# Mutating a nanobody against a Ligilactobacillus Panacea domain-containing protein

Target, a Panacea domain-containing protein from Ligilactobacillus: MYNVLKIVNWMRVKNKAELIENKDAEELTQMKAMKLLYYVQGVSLVYLKHRMFPDDILAWKYGPAVSKVHQEYQGQREIVGEVSENDIDDYNELSANSKVNDVLNTVWDSRHHSS

Starting nanobody, numbered sequentially along the chain: QVQLQESGGGVVGPGGSLRLACAFSGRVSSIQVSAWFRQTPGEERDFVAAILRPINITSYGDFVEGRFTITRDNAKNTVNLQMNFLKPEDTADYYCAAVRPNIDMDDPTYWGQGTQVTVSS

In silico complex, binder last:
């Protein structure tokens, strides 16, 4: 299992690359990241038979939520900003595990189908 | 609480087909992953298939070899297992299970009572 903030950093790095290459791309929001984390956990259970992260997914008024992520990005709607060397290290760590990378890309590629 | 009830089991010849259904009732909105397991007497339960809600992401046990298909009907709150090209080795009790997002797949939260599938010549 991984620290959930590393998984969010993978998403931030992934979205940053899209923002640089496509001016019409939208910046990842905290609320969208929470929804994607819900799917990361579900796809991990289906593909890998275990959780990706240990944190509980709570049912808040506006959808699924992870307390650690909310605390990290409190007060921010958009969460990408400037991507650091540490963010890139987290992206590379997760991407280097083929099974984890498959889960993350499955969720990321499906992000426009979920409601 | 979530209640699960299987149906559709029976006896079929080799190469035949059966369709199992699992009906969910109760607090079904808390269930993200649904699965089928099977068990022969004296053995541990084997993973058969799983499906995610609401995106239809699926996985299958290796022994399935493309012969089974798991599907979900959200309107009826059912999960189905279409079993084709059945072999004598598929003879088992088949169990529906439901997994909450805060636990691993090897310890599902809810189980049905089982439905027997027998494949005999």
């Amino acid at each position: 299992m991984y620290n959930v903030l590393k998984i969010v950093n993978w998403m931030r790095v992934k979205n940053k690359a899209e923002l640089i290459e496509n001016k019409d791309a939208e910046e990842l929001t905290q609320m969208k990241a929470m929804k994607l984390l819900y799917y990361v956990q579900g796809v991990s259970l289906v593909y890998l038979k275990h959780r990706m992260f240990p944190d509980d997914i709570l049912a808040w008024k506006y959808g699924p939520a992870v307390s650690k992520v909310h605390q990290e990005y409190q007060g921010q709607r958009e969460i990408v900003g400037e991507v650091s060397e540490n963010d890139i290290d987290d992206y590379n760590e997760l991407s280097a595990n083929s099974k984890v990378n498959d889960v993350l890309n499955t969720v990321w590629d499906s992000r426009h189908h979920s409601s | 609480q979530v209640q699960l009830q299987e149906s559709g089991g029976g006896v079929v010849g080799p190469g035949g087909s059966l369709r199992l259904a699992c009906a969910f009732s109760g607090r079904v909105s808390s269930i993200q992953v649904s699965a089928w397991f099977r068990q022969t007497p004296g053995e541990e339960r084997d993973f058969v298939a799983a499906i995610l809600r609401p995106i239809n992401i699926t996985s299958y046990g290796d022994f399935v070899e493309g012969r089974f298909t798991i599907t979900r009907d959200n309107a009826k709150n059912t999960v189905n297992l279409q079993m084709n090209f059945l072999k004598p080795e598929d003879t088992a009790d088949y169990y529906c299970a439901a997994v909450r997002p805060n636990i691993d797949m090897d310890d599902p939260t809810y189980w049905g009572q089982g439905t027997q599938v027998t494949v005999s010549s």

Every structure and effect described here is a computed prediction, not a measurement.

## Q32I

The first mutation replaces Gln32 in the binder's CDR1, which rests against the target's Tyr38 and hydrogen-bonds to its backbone. Carrying Q32I, the binder is predicted to bind less well than the starting design, which remains the reference. The mutant cannot be placed reliably on the target. Isoleucine's branched, nonpolar side chain may suit this spot less than a flexible amide.

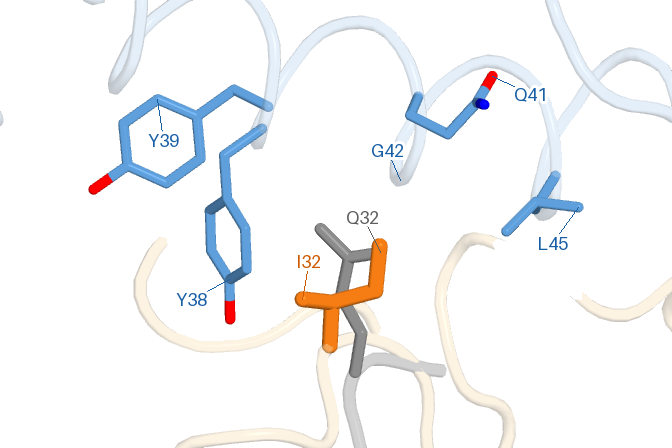
Q32I near the target's Tyr38, Tyr39 and Gln41, with the old side chain in gray, the new one in orange and target residues in blue. Dashes in these pictures mark polar contacts in a single prediction; some don't hold up in repeat predictions, and the text doesn't count them.

## L52F

Leu52, in the binder's CDR2, lies against the target's helical residues Gly42, Val43 and Val46. Variant L52F is predicted to be strongly affinity-enhancing and becomes the reference. Phe52 keeps Gly42 and Val43 and trades Val46 for Tyr39, while the binder's Gln32 loses its hydrogen bond. Glycine leaves an open patch on a helix, which a flat ring probably covers better than leucine does.

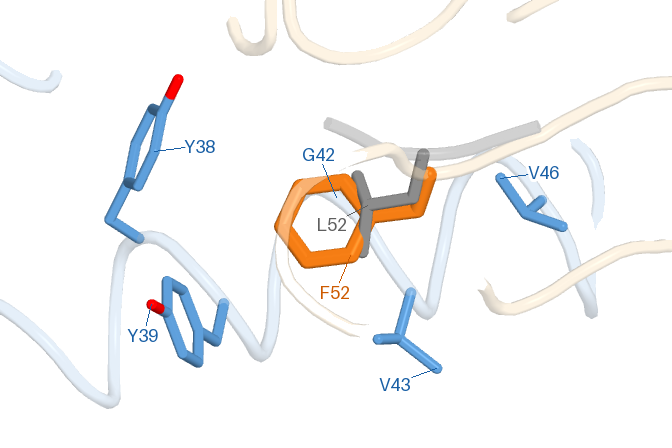
L52F with the target's Tyr38, Tyr39, Gly42, Val43 and Val46.

## P101L

In the reference, Pro101 of the binder's CDR3 makes a backbone hydrogen bond to the target's Gln41. The P101L mutant shows improved predicted binding, so the mutation is kept. Leu101 packs against the target's Tyr38, as the binder's Phe52 and Pro54 now do, with Pro54 leaving Tyr39. A nonpolar cluster around Tyr38 appears to be worth more than the hydrogen bond.

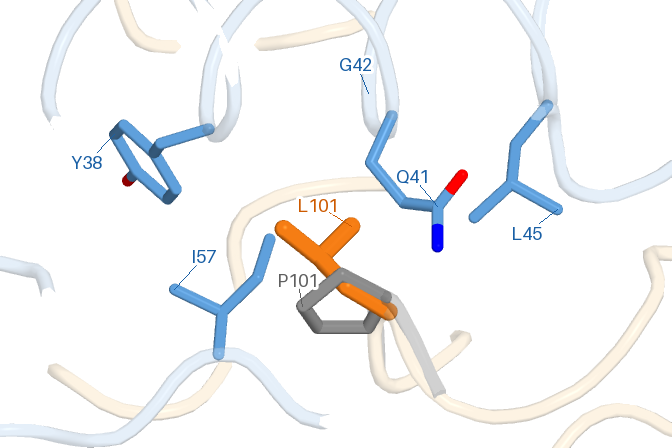
P101L with the target's Tyr38, Gln41 and Gly42.

## F52Y

This mutation adds a hydroxyl to the binder's Phe52, which now touches the target's Tyr38, Tyr39, Gly42 and Val43. My expectation is that F52Y greatly weakens binding, so phenylalanine stays. Tyr52 hydrogen-bonds to the backbone of Tyr38 and reaches Val46, but both it and the binder's Pro54 lose their packing on Tyr38. Accommodating the hydroxyl may disturb the cluster at a cost the new bond cannot repay.

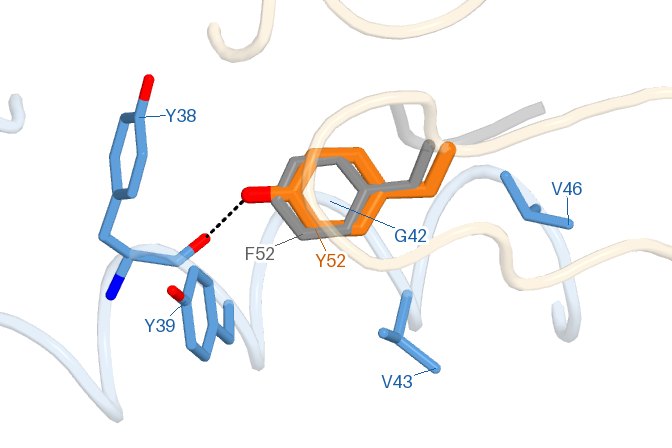
F52Y with the target's Tyr38, Tyr39, Gly42, Val43 and Val46.

## F52K

Lysine now replaces the same binder ring, which covers the target's Gly42 and its neighbors. Relative to the reference, F52K makes the nanobody a far poorer predicted binder and is dropped. No dependable complex emerges. The likely problem is a charge, which prefers water, placed on an uncharged and largely hydrophobic patch.

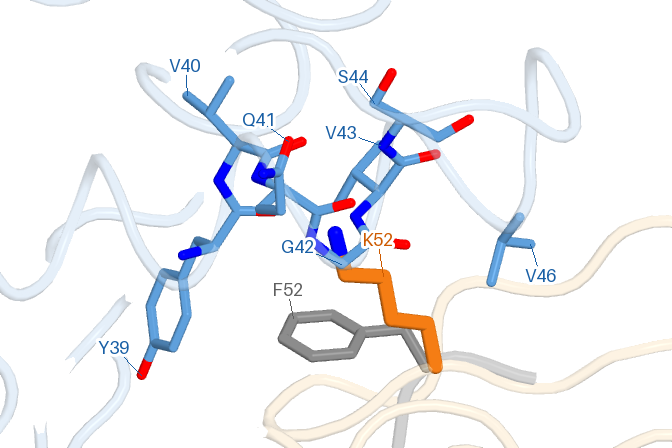
F52K laid onto the reference pose, near the target's Tyr39, Gly42, Val43 and Val46.

## I55L and I103R

This mutant changes two binder residues: Ile55 in CDR2, which contacts the target's Tyr39, and Ile103 in CDR3, which only grazes its Leu45 and Arg51. Carrying both mutations, the binder improves in predicted binding and becomes the reference.

Leu55 keeps Tyr39 and adds the target's Ser110, while Arg103 stays peripheral. The binder's Pro54 regains Tyr39, and its Met105 loses Leu45. Leucine's shape may fit better beside Tyr39, but neither mutation is tested alone, so the credit belongs to the pair.

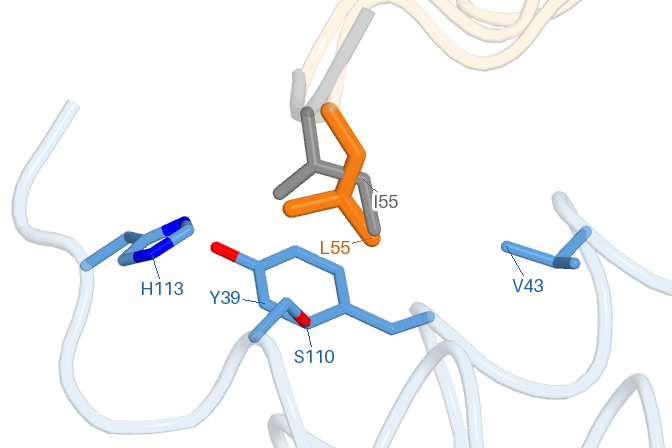
I55L with the target's Tyr39, Val43, Ser110 and His113.

## V33K

Val33, in the binder's CDR1, packs against Leu45 on the target helix. Variant V33K is classed by prediction as severely affinity-lowering, and valine is retained. The mutant's position on the target is uncertain. A long, charged side chain is probably a poor substitute for a compact hydrophobic one next to leucine.

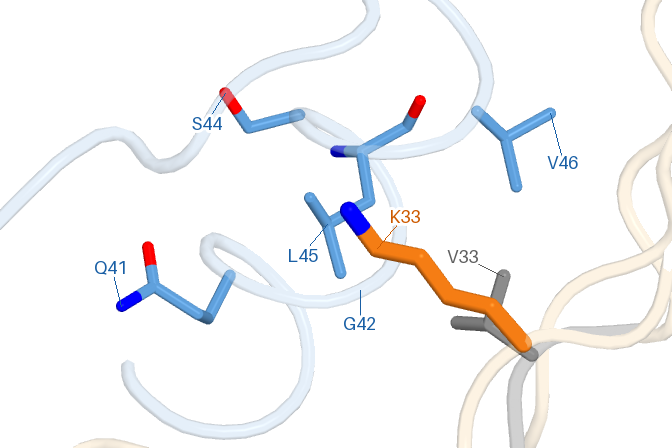
V33K laid onto the reference pose, near the target's Gly42, Leu45 and Val46.

## S59A

The binder's Ser59, in CDR2, touches the target's Val46 and hydrogen-bonds to both the Val46 backbone and Lys49. The S59A mutant shows essentially unchanged predicted binding, and the reference keeps serine. Ala59 still touches Val46 without either bond, and the binder's Leu55 picks up the target's His113. The bonds seem to add little, perhaps because water can satisfy the same groups.

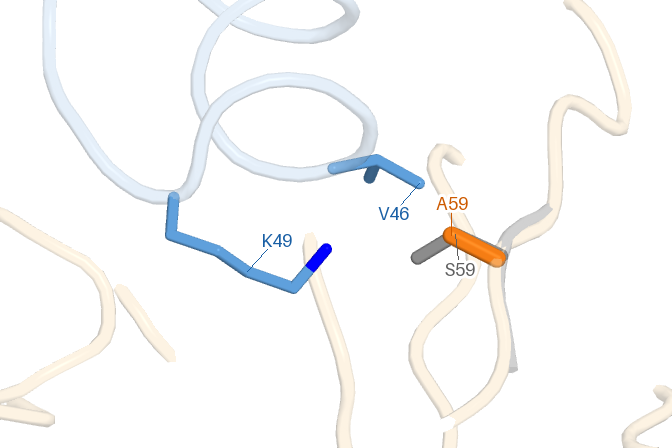
S59A with the target's Val46 and Lys49.

## L55N

Leu55 of the binder sits against the target's Tyr39 and Ser110. My prediction is that L55N sharply weakens binding, so it is not carried forward. The model finds no trustworthy arrangement for the complex. Asparagine is close to leucine in size and shape, which points to its polarity as the likely difficulty beside the tyrosine ring.

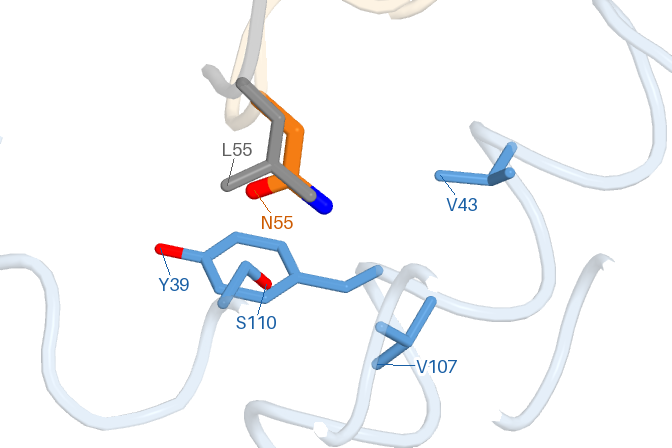
L55N laid onto the reference pose, near the target's Tyr39, Val43 and Ser110.

## L55F

The next mutant puts an aromatic ring in place of the binder's Leu55, again at the contact with the target's Tyr39 and Ser110. Relative to the reference, L55F gives a poorer predicted binder, and leucine stays. Phe55 keeps both contacts and adds the target's His113, so the contacts do not explain the decline. The larger, stiffer side chain may simply fit less comfortably.

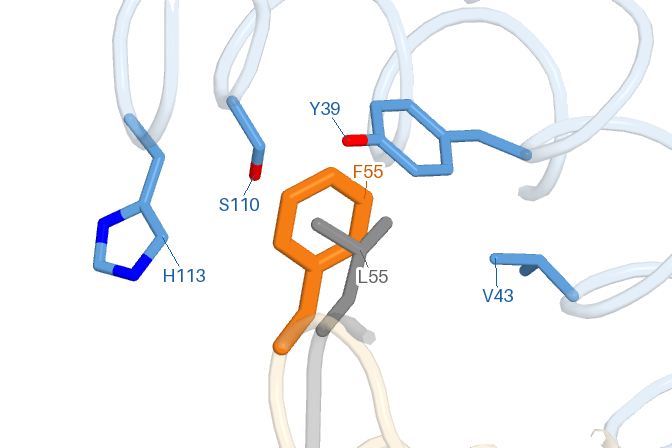
L55F with the target's Tyr39, Ser110 and His113.

## D104S

Asp104, in the binder's CDR3, engages a target loop: it leans on His50, forms a salt bridge with Arg51 and hydrogen-bonds to that arginine's backbone. Carrying D104S, the binder is about unchanged in predicted binding, and the reference stands.

Ser104 keeps only His50. The binder's Asn102 also loses its backbone hydrogen bond to Arg51, while Leu55 gains the target's His113. These polar links appear dispensable, as often happens when pairing two groups barely offsets the cost of removing their water.

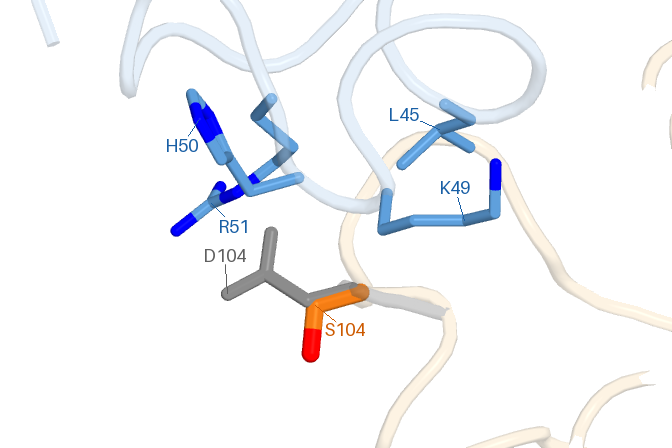
D104S with the target's Lys49, His50 and Arg51.

## A50V

The methyl group of Ala50, in the binder's CDR2, meets the target's Val46. Variant A50V is predicted to be strongly affinity-lowering and is set aside. It yields no convincing bound structure. Both side chains are nonpolar, so size is the likely issue: there may be no room for two more methyl groups.

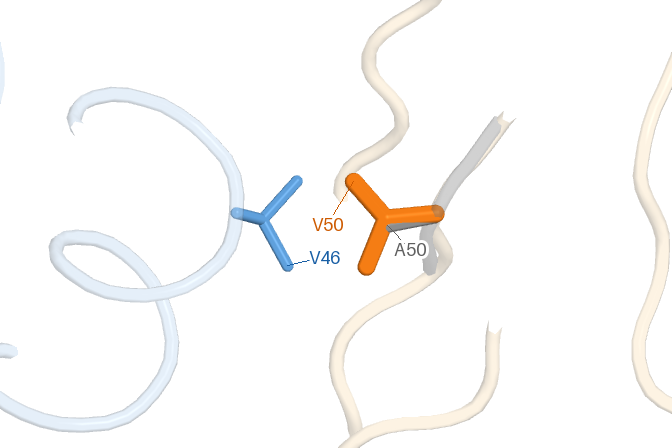
A50V laid onto the reference pose, beside the target's Val46.

## F52L and N102H

Here the binder's Phe52, which spans the target's Tyr38, Tyr39, Gly42 and Val43, returns to leucine. Its CDR3 residue Asn102, whose backbone hydrogen-bonds to the target's Arg51, becomes histidine. The double mutant shows greatly reduced predicted binding, and neither mutation is kept.

Leu52 holds only Gly42 and Val43, and His102 merely brushes Arg51 and Asp56. Elsewhere, the binder's Ala50, Pro54 and Leu55 lose Val46, Tyr38 and Ser110, respectively. The earlier L52F result suggests that removing the ring contributes, but the share due to histidine is unknown.

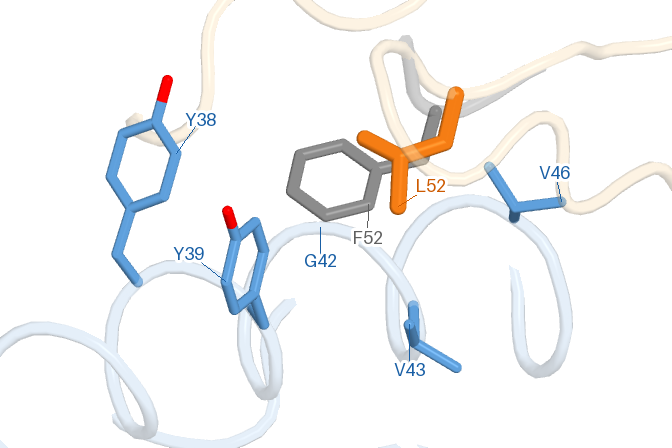
F52L with the target's Tyr38, Tyr39, Gly42, Val43 and Val46.

## N102F

This time the binder's Asn102, with its backbone bond to the target's Arg51, is mutated alone. I expect from the prediction that N102F weakens binding considerably, so asparagine remains.

Phe102 lies against the target's Tyr38, Ile57, Leu58, Ala59 and Pro64, and the binder's Arg103 gains a backbone hydrogen bond with that Ile57. Meanwhile, the binder's Leu101 loses Gln41, and its Asp104 loses His50 and the bond to the Arg51 backbone. The ring seems to draw CDR3 into a less favorable arrangement despite its many contacts.

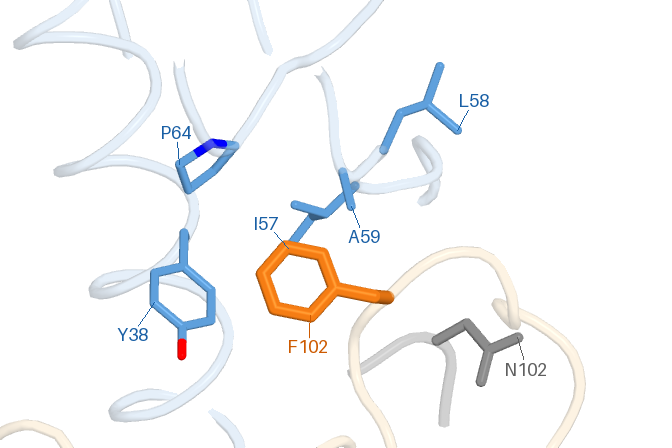
N102F with the target's Tyr38, Ile57, Leu58, Ala59 and Pro64, with the old binder laid onto the new pose.

## I57V

The binder's own Ile57, in CDR2, rests on the target's Val43 and Tyr47. Relative to the reference, I57V makes a roughly equivalent binder in the prediction and is not adopted. Val57 preserves both contacts and also touches Val46. The shorter branched side chain apparently covers this hydrophobic surface just as well.

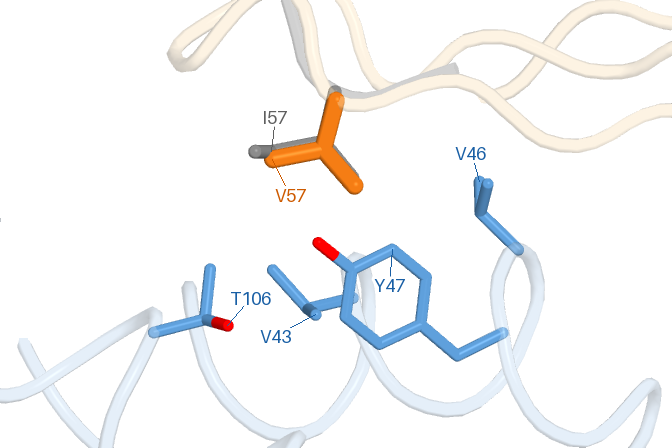
I57V with the target's Val43, Val46 and Tyr47.

## S59I

Isoleucine now replaces the binder's Ser59, the hydrogen-bonding partner of the target's Val46 and Lys49. Carrying S59I, the binder is severely impaired in predicted binding, and serine stays. The mutant has no well-defined placement. Since alanine gives up the same bonds without penalty, bulk is the more likely cause.

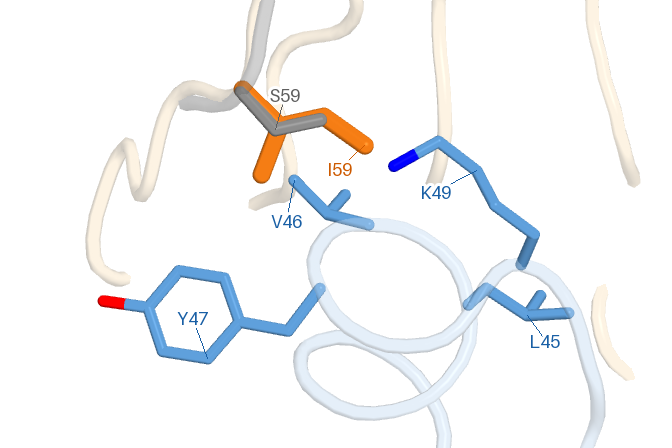
S59I laid onto the reference pose, near the target's Val46, Tyr47 and Lys49.

## L55P

This mutation puts proline at the binder's Leu55, which bridges the target's Tyr39 and Ser110. Variant L55P is computed to be strongly affinity-lowering, leaving the reference as it is. The complex cannot be modelled with confidence. Proline is nonpolar, but it lacks leucine's reach and constrains the backbone, which may distort CDR2.

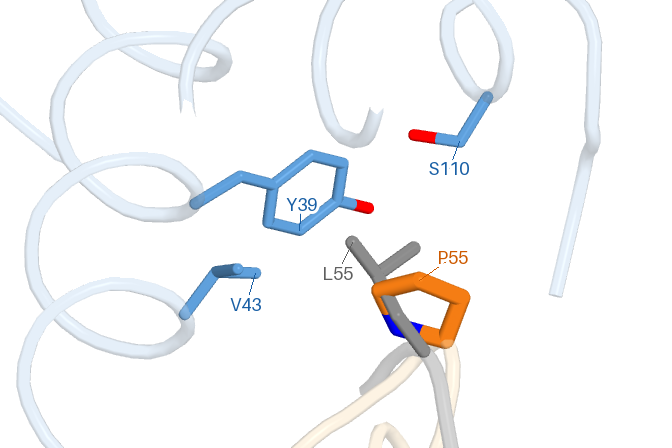
L55P laid onto the reference pose, near the target's Tyr39, Val43 and Ser110.

## The final design

The best design carries L52F, I55L, P101L and I103R. It is predicted to bind far better than the starting nanobody, through a confidently modelled interface.

Final sequence: QVQLQESGGGVVGPGGSLRLACAFSGRVSSIQVSAWFRQTPGEERDFVAAIFRPLNITSYGDFVEGRFTITRDNAKNTVNLQMNFLKPEDTADYYCAAVRLNRDMDDPTYWGQGTQVTVSS

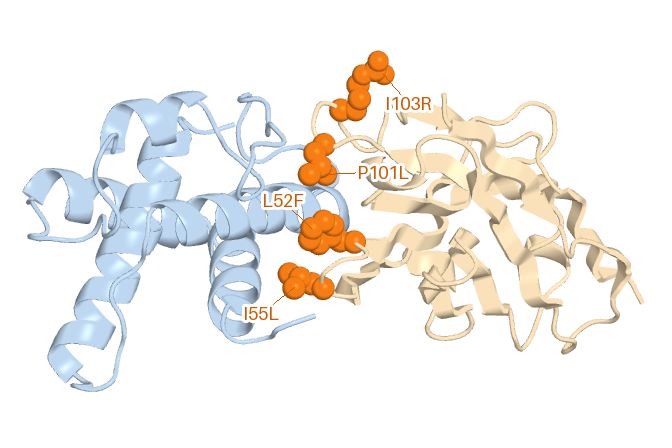
The final complex, with the target in pale blue, the binder in pale orange and the side chains that differ from the start as orange spheres.

## What this target wants from a binder

The predictions favor closely fitted, nonpolar coverage of the target helix running from Tyr38 to Tyr47. Binder position 52 does best with phenylalanine over Gly42, ahead of leucine, tyrosine and lysine. Leucine is favored at 101, joining Phe52 and Pro54 around the target's Tyr38. At 55, beside the target's Tyr39, leucine outperforms polar asparagine, larger phenylalanine and rigid proline.

Around the target's Val46, the predictions favor small binder residues: alanine at 50, and serine or alanine at 59. Position 57 accepts isoleucine or valine. They also favor keeping the binder's Gln32, Val33 and Asn102, although few alternatives are tested there.

The hydrogen bonds of the binder's Ser59 and the salt bridge of its Asp104 each appear optional. What the predictions disfavor is charge or polarity on the hydrophobic patch, extra bulk next to Val46, and new contacts that come at the expense of the existing fit.